The target is the TusB protein from Vibrionaceae.

Target sequence: MLHIVKSLNKLDLALQYRLNGDDILLVESATYAGNPKYYRHALLKRVLDNVFLLEEDVIARGILNLISDHISLISFDDFVELTAKHAQSISW

Starting binder sequence: MSEEEVLEVPVSEELVEEILRLFEEVLRQIRSEAVARIIYRAVRKALERLAREGRSFRAVINMFSAVFDRAGLSGFPEFAREVFEAAERLASQ

In silico complex, binder last:
């Protein structure tokens, strides 16, 4: 399953629903969770291999220089491939 | 064939071209030709991969649902219905 998280306040709930093998894509305001100084950033550390940030949203919000080196940034093409990888997506 | 049965059927390469034709009509909602072309190319690449890998229509429908939502495109239920109808037409040949 793919979890598309649009807002920071839904990240905890998305992580509670996440099963092994689920991917998490952070978009819109939720991209701030990629900043190590975000107070709940540590929630991502156990799932880093499955967490992705949409690069265009990171750039549009001017936070590219704040994002952890450990979290993958993905393009729109990669987003389409990520949604195609999974049989279901949930938006948060 | 029921919608549930179609969702589990592998997508064929022949059907990819029909799906892309239907999606071109949806992309007319996008004012920028350059943006529409970027979306179309990304979707074509993913559909062709899904067909080569023998992936199910469930994956195709999931991909389009996410693309419509991200790109602000309207008419997903109608588009999905047209895709199901196209799949049934090709299966009857």
């Amino acid at each position: 399953m793919l979890h598309i998280v649009k807002s920071l306040n839904k990240l905890d709930l998305a992580l509670q629903y996440r099963l092994n093998g689920d991917d998490i894509l952070l978009v819109e305001s939720a991209t701030y969770a990629g900043n190590p100084k975000y107070y709940r950033h540590a929630l991502l550390k156990r799932v880093l291999d499955n967490v992705f940030l949409l690069e265009e949203d990171v750039i549009a919000r001017g936070i590219l220089n704040l994002i952890s080196d450990h979290i993958s940034l993905i393009s729109f093409d990669d987003f389409v491939e990520l949604t195609a990888k999974h049989a279901q997506s949930i938006s948060w | 064939m029921s919608e549930e049965e179609v969702l589990e059927v592998p997508v064929s390469e022949e059907l990819v071209e029909e799906i892309l034709r239907l999606f071109e009509e949806v992309l007319r909602q996008i004012r920028s030709e350059a943006v529409a072309r970027i979306i179309y190319r990304a979707v074509r690449k993913a559909l062709e991969r899904l067909a080569r890998e023998g992936r199910s229509f469930r994956a195709v429908i999931n991909m389009f649902s996410a693309v419509f939502d991200r790109a602000g495109l309207s008419g997903f239920p109608e588009f999905a219905r047209e895709v199901f109808e196209a799949a049934e037409r090709l299966a009857s040949q």

Nothing here has been measured: all structures and effects on binding are a model's predictions.

## Candidate 1: I38Q

Carrying I38Q, the binder is predicted to attach more firmly. On binder helix 3, Ile38 only grazes the target's Phe76, and Gln38 grazes both Phe76 and Asp77. A polar amide may suit this partly acidic edge, though such light contacts explain little. This candidate becomes the parent sequence.

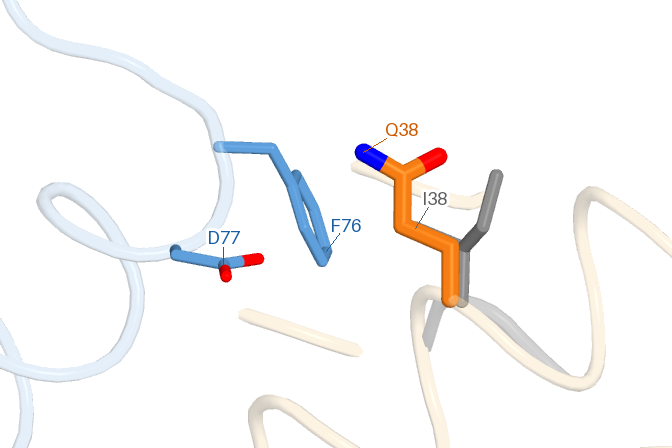
I38Q beside Phe76 and Asp77, with the old side chain gray, the new one orange and target residues blue. Each close-up shows one of several predicted models, with close polar atoms joined by dashes; the text follows the consensus of the predictions, so the two can differ.

## Candidate 2: V35R and R49K

This variant's affinity is estimated to be higher than the parent's. Both mutations lie on helix 3. Val35 has no lasting target contact, whereas Arg35 forms a salt bridge with the target's Glu56 and rests against Phe76. Lys49 preserves Arg49's bridge to target Glu81, which binder Lys45 now joins. Better pairing with acidic residues may explain the gain, but neither mutation is tested alone. Both are carried forward.

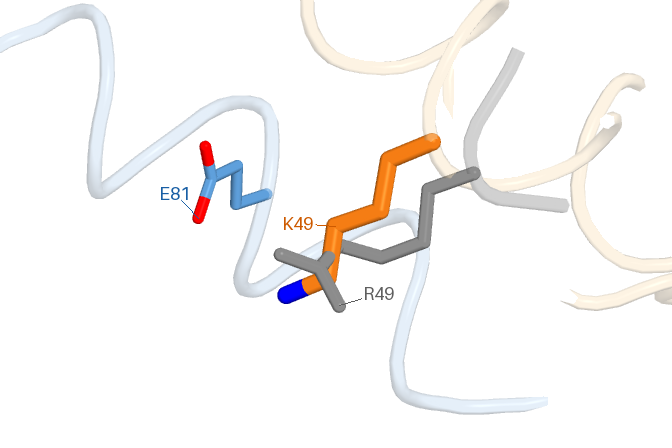
R49K with the target's Glu81.

## Candidate 3: A80R

With A80R, the modelled interface binds about as well as before. Binder position 80 is on helix 5, where neither alanine nor arginine engages the target. The parent sequence stays.

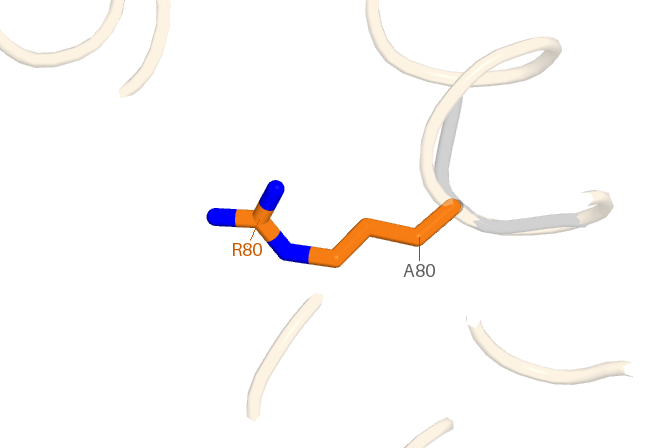
A80R, with no target residue near enough to draw.

## Candidate 4: A42R and R70K

Carrying both mutations, the binder is expected to hold far less firmly. Ala42, on helix 3, nestles against target Phe76, Asp77 and Val80. Arg42 keeps only Phe76 and bridges to Glu56, while binder Arg35 loses both those partners. On helix 4, Arg70 lies against target Leu54 and Phe79 and bridges to Glu56 and Asp57; Lys70 adds Val27 but gives up Glu56. Crowding at 42, reduced polar bonding at 70, or both could be responsible. The pair is dropped.

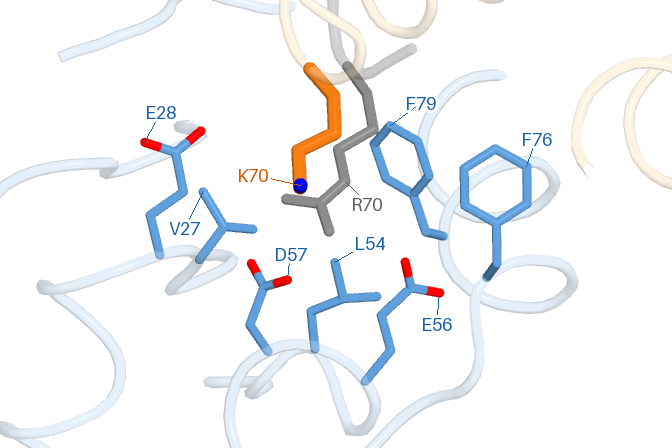
R70K among target residues including Leu54, Glu56, Asp57 and Phe79.

## Candidate 5: K45N and M63Q

Estimated affinity falls below the parent's. On helix 3, Asn45 forfeits Lys45's salt bridge to target Glu81 and only brushes Asp77. On helix 4, Gln63 meets target Val80 and Ala84 as Met63 does, but brings a polar amide to a nonpolar patch. That mismatch is a plausible cost, although the two effects cannot be separated. Neither mutation is kept.

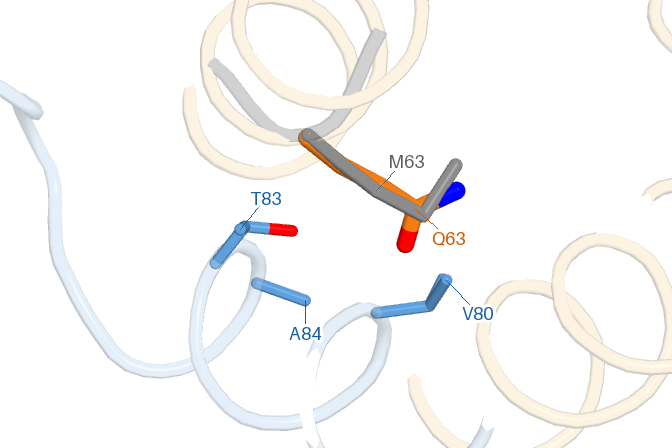
M63Q with the target's Val80, Thr83 and Ala84.

## Candidate 6: N62Y

For N62Y, the interface is predicted to bind worse. Asn62, on helix 4, hydrogen-bonds to the target backbone at Thr83, His86 and Ser89, and also to the Ser89 side chain. Tyr62 still touches Ala87 and Gln88 but makes none of these bonds, suggesting that the site needs a compact amide. Asn62 stays.

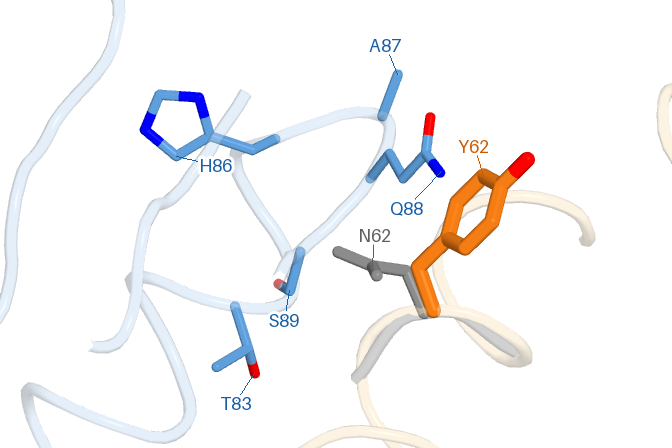
N62Y with the target's Thr83, His86, Ala87, Gln88 and Ser89.

## Candidate 7: K45F

Carrying K45F, the binder is expected to attach about as firmly as the parent. Phe45 leans against target Glu81 in place of the lysine's salt bridge. That bridge appears dispensable, perhaps because binder Lys49 already pairs with Glu81. The parent is unchanged.

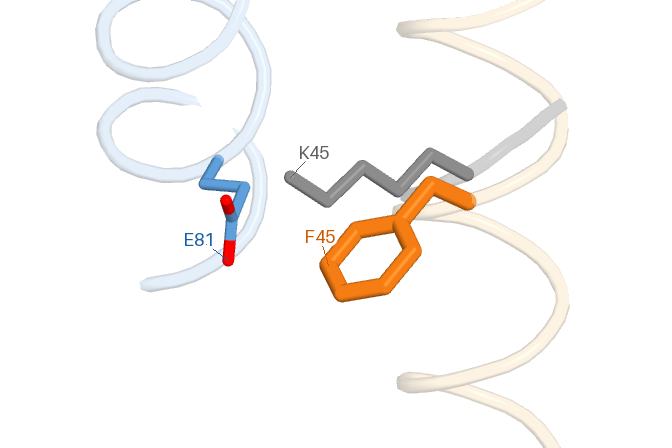
K45F with the target's Glu81.

## Candidate 8: A42I

The A42I variant's computed affinity is far below the parent's. Ile42 touches the same target residues as alanine, Phe76, Asp77 and Val80, but binder Arg35 loses contact with Phe76 and binder Val67 with Val80. The branched side chain probably does not fit and disturbs its neighbours. This single mutation also makes bulk at 42 a likelier contributor to the A42R and R70K result. Ala42 stays.

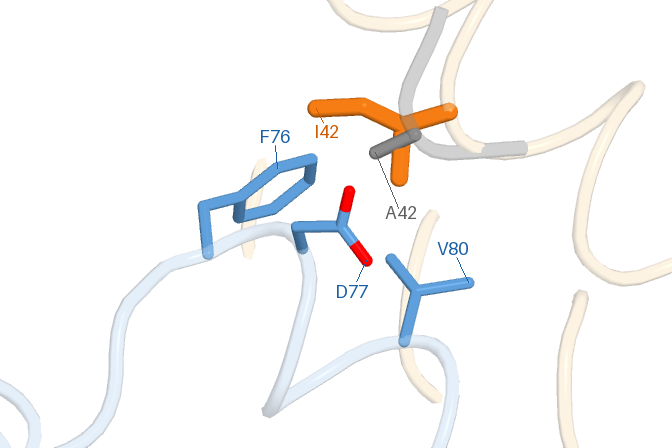
A42I with the target's Phe76, Asp77 and Val80.

## Candidate 9: A59N

With A59N, the modelled interface binds better. On helix 4, Ala59 merely skims target Ala84, whereas Asn59 hydrogen-bonds to the backbone of Ala84, Lys85 and His86. Here a target helix ends, and its exposed backbone groups are natural partners for an amide. Elsewhere, binder Arg41 gains a salt bridge to Asp77, Lys45 loses its bridge to Glu81, and Arg55 releases the Ala84 backbone. A59N joins the parent sequence.

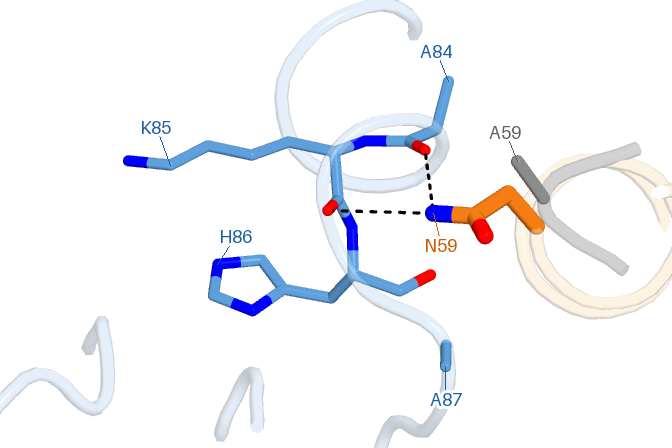
A59N with the target's Ala84, Lys85, His86 and Ala87.

## Candidate 10: N62M

Carrying N62M, the binder is predicted to hold less firmly. Like tyrosine, methionine retains contact with target Ala87 and Gln88 while losing all of Asn62's hydrogen bonds. The agreement between two differently shaped replacements points to those bonds as what matters. The mutation is dropped.

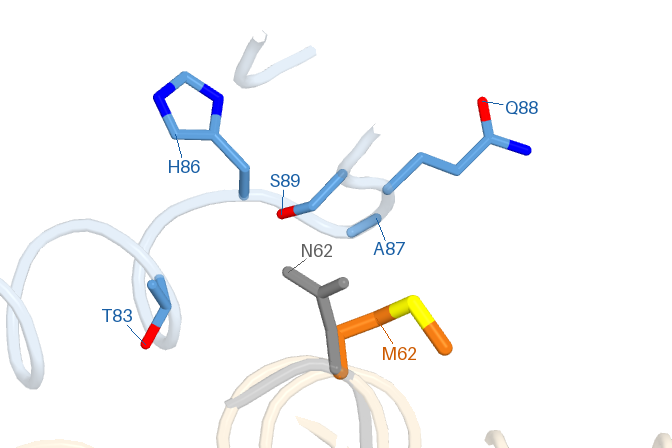
N62M with the target's Thr83, His86, Ala87, Gln88 and Ser89.

## Candidate 11: R55H and R70E

This pair's estimated affinity is lower than the parent's. In the binder loop before helix 4, His55 loses Arg55's hydrogen bond to the target's Lys85 backbone. Glu70 still lies against target Leu54 and Phe79, but replaces the salt bridges with a negative charge near Glu28, Glu56 and Asp57. Repulsion is a likely contributor, though it is not isolated. Neither mutation is kept.

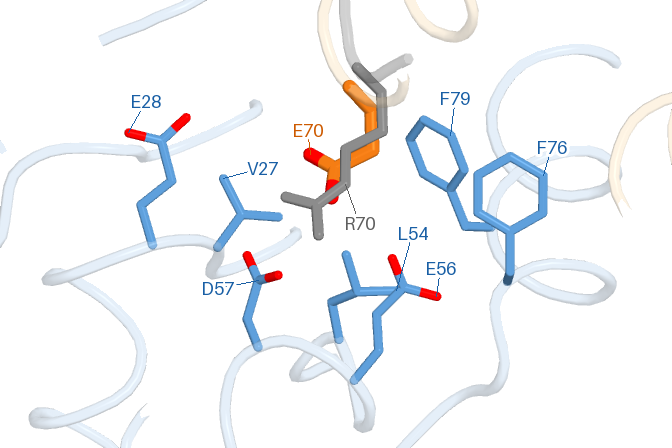
R70E among target residues including Glu28, Glu56 and Asp57.

## Candidate 12: I39L

For I39L, the interface is predicted to bind much as before. On helix 3, leucine covers target Phe76 as isoleucine does, so the ring seems to accept either aliphatic shape. The parent keeps Ile39.

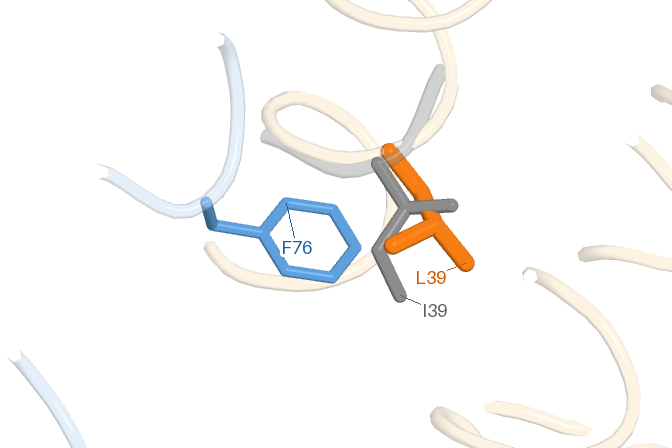
I39L with the target's Phe76.

## Candidate 13: R35G and R55V

Carrying these mutations, the binder is expected to attach with roughly equal firmness. Gly35 gives up target Glu56 and Phe76, and Val55 gives up the Lys85 backbone, while binder Ala46 gains contact with Glu81. The contacts do not explain why so little changes. Neither arginine looks essential here, which cautions against crediting V35R alone for the earlier gain. The parent stays.

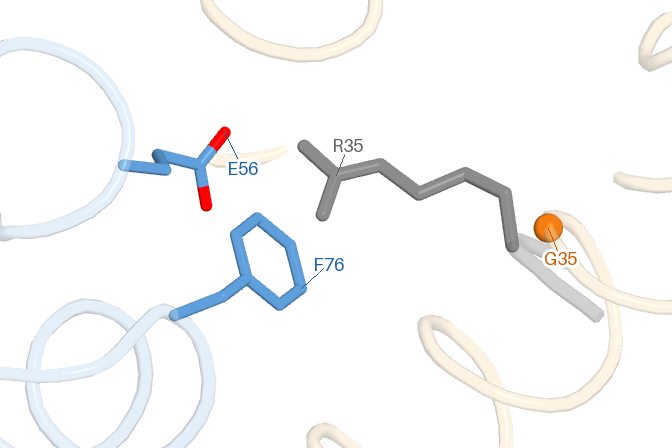
R35G with the target's Glu56 and Phe76.

## Candidate 14: A66L and R70M

Computed affinity drops far below the parent's. On helix 4, Ala66 sits against target Phe79 and Thr83, and Leu66 reaches further, to Ile4 and Ser89. Met70 keeps Leu54 and Phe79 and adds Val27, but cannot bridge to Glu56 or Asp57. The wider nonpolar contact brings no net benefit, perhaps because Leu66 crowds the interface or the acids lose their partner. Both mutations are dropped.

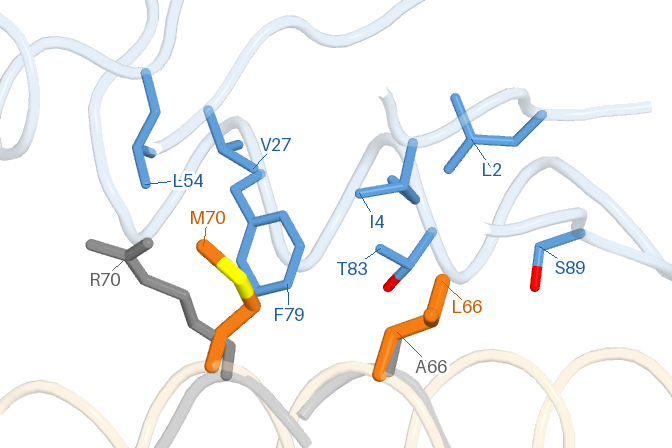
A66L and R70M among target residues including Ile4, Leu54, Phe79 and Thr83.

## Candidate 15: I39V and A42G

With both mutations, the modelled interface binds about the same. Val39 maintains contact with target Phe76. Gly42 loses Phe76 and only skims Asp77 and Val80, while binder Ala46 picks up Val80. Position 42 appears to tolerate shrinking much better than growing. The parent is unchanged.

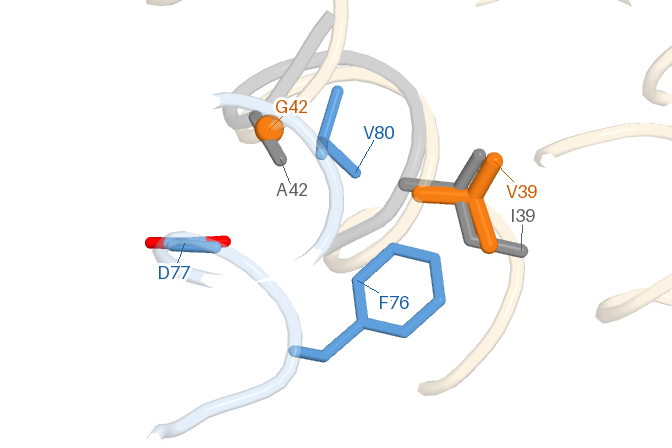
I39V and A42G with the target's Phe76, Asp77 and Val80.

## Candidate 16: A46V and N59A

Carrying this pair, the binder is predicted to attach less firmly. On helix 3, Val46 presses against target Val80 and Glu81, which alanine only brushes, and the Glu81 salt bridge passes from binder Lys49 to Lys45. Ala59 forfeits the asparagine's backbone hydrogen bonds. Undoing A59N could account for the decline, leaving valine's own effect unknown. Neither mutation is kept.

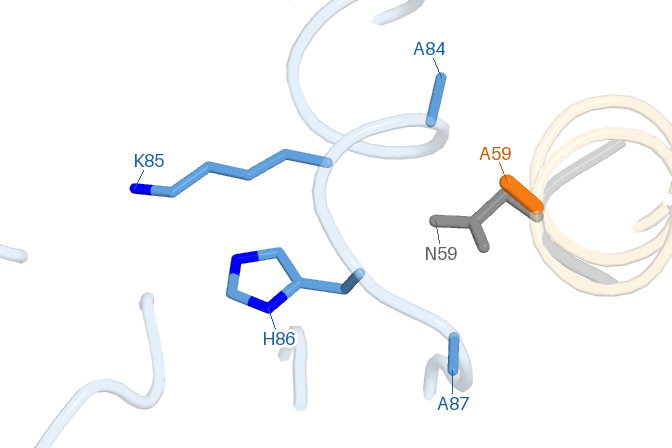
N59A with the target's Ala84, Lys85, His86 and Ala87.

## Candidate 17: N59D and V67T

This variant's estimated affinity is far lower than the parent's. Asp59 resembles asparagine in shape but cannot donate hydrogen bonds to backbone carbonyls, and its bonds to target Ala84, Lys85 and His86 disappear. On helix 4, the more polar Thr67 loosens Val67's contact with target Val80. Either change could be costly, and both are dropped.

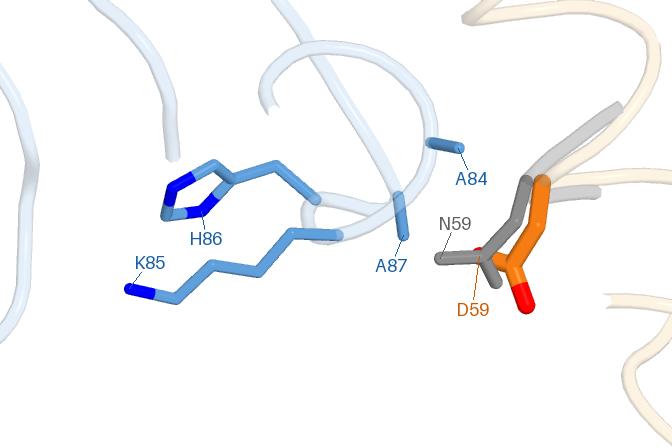
N59D with the target's Ala84, Lys85, His86 and Ala87.

## Candidate 18: S56P and R70Y

For this pair, the interface is predicted to bind about as well as the parent's. Binder loop position 56 has no lasting target contact as serine or proline. Tyr70 lies against target Leu54, Phe76 and Phe79 and hydrogen-bonds to Glu56 and Asp57, replacing the salt bridges. Positive charge thus seems optional if the side chain covers the nonpolar patch and engages both acids. The parent stays.

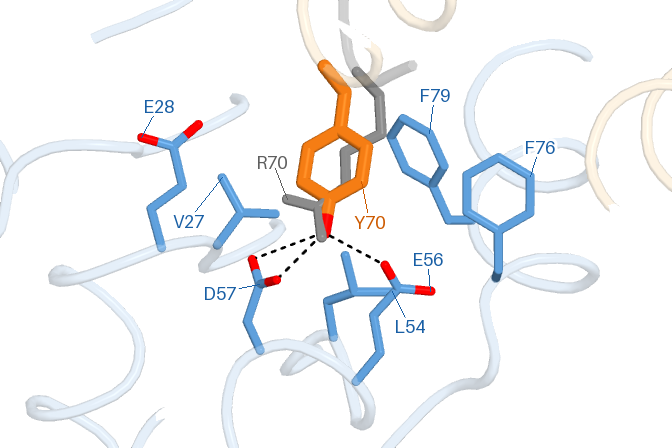
R70Y among target residues including Leu54, Glu56, Asp57, Phe76 and Phe79.

## Candidate 19: K49H

Carrying K49H, the binder is expected to hold about as firmly as the parent. His49 touches and hydrogen-bonds to target Glu81, apparently an adequate substitute for the salt bridge. Lys49 is retained.

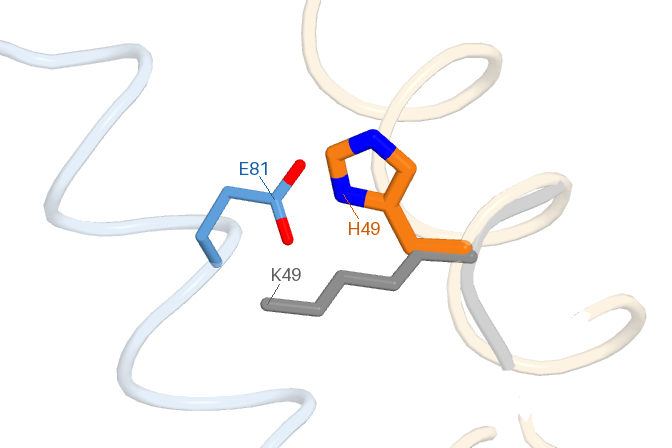
K49H with the target's Glu81.

## Final design and what TusB favors

The best design is candidate 9, which carries V35R, I38Q, R49K and A59N. Its interface is modelled with confidence, and it is predicted to bind far better than the starting design.

Final binder sequence: MSEEEVLEVPVSEELVEEILRLFEEVLRQIRSEARARQIYRAVRKALEKLAREGRSFRNVINMFSAVFDRAGLSGFPEFAREVFEAAERLASQ

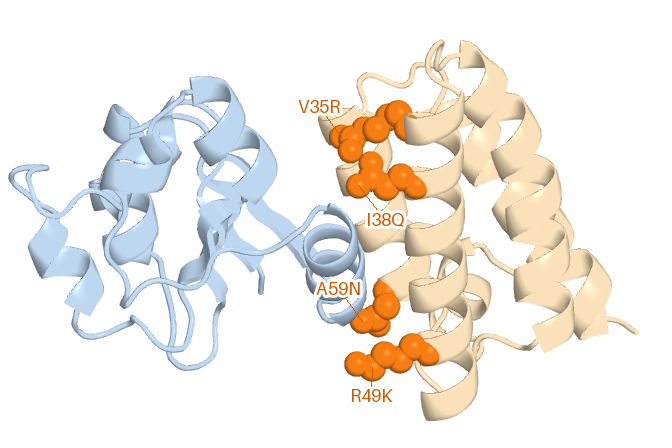
The final complex, with the target pale blue, the binder pale orange and side chains that differ from the start as orange spheres.

The predictions favor asparagine at binder positions 59 and 62, hydrogen-bonding to the target backbone from Thr83 to Ser89. They also favor a small residue at 42, against target Phe76, Asp77 and Val80. Position 70 fares best with a side chain that covers target Leu54 and Phe79 while bonding to both Glu56 and Asp57, as arginine and tyrosine do.

Binder Met63, Ala66 and Val67 complete the nonpolar contact with target Phe79, Val80, Thr83 and Ala84. They are worth keeping, although they are only changed in paired mutations. There is more freedom elsewhere: binder position 39 accepts several aliphatic residues, 49 accepts basic or hydrogen-bonding partners for target Glu81, and 35, 45 and 55 tolerate losing their charge in some candidates. Glutamine is preferred to isoleucine at 38.

The clearest things to avoid are bulk at 42 and loss of the amide at 59 or 62. With less certainty, the predictions also disfavor acidic or purely nonpolar residues at 70, a larger residue at 66, and polar residues at 63 or 67.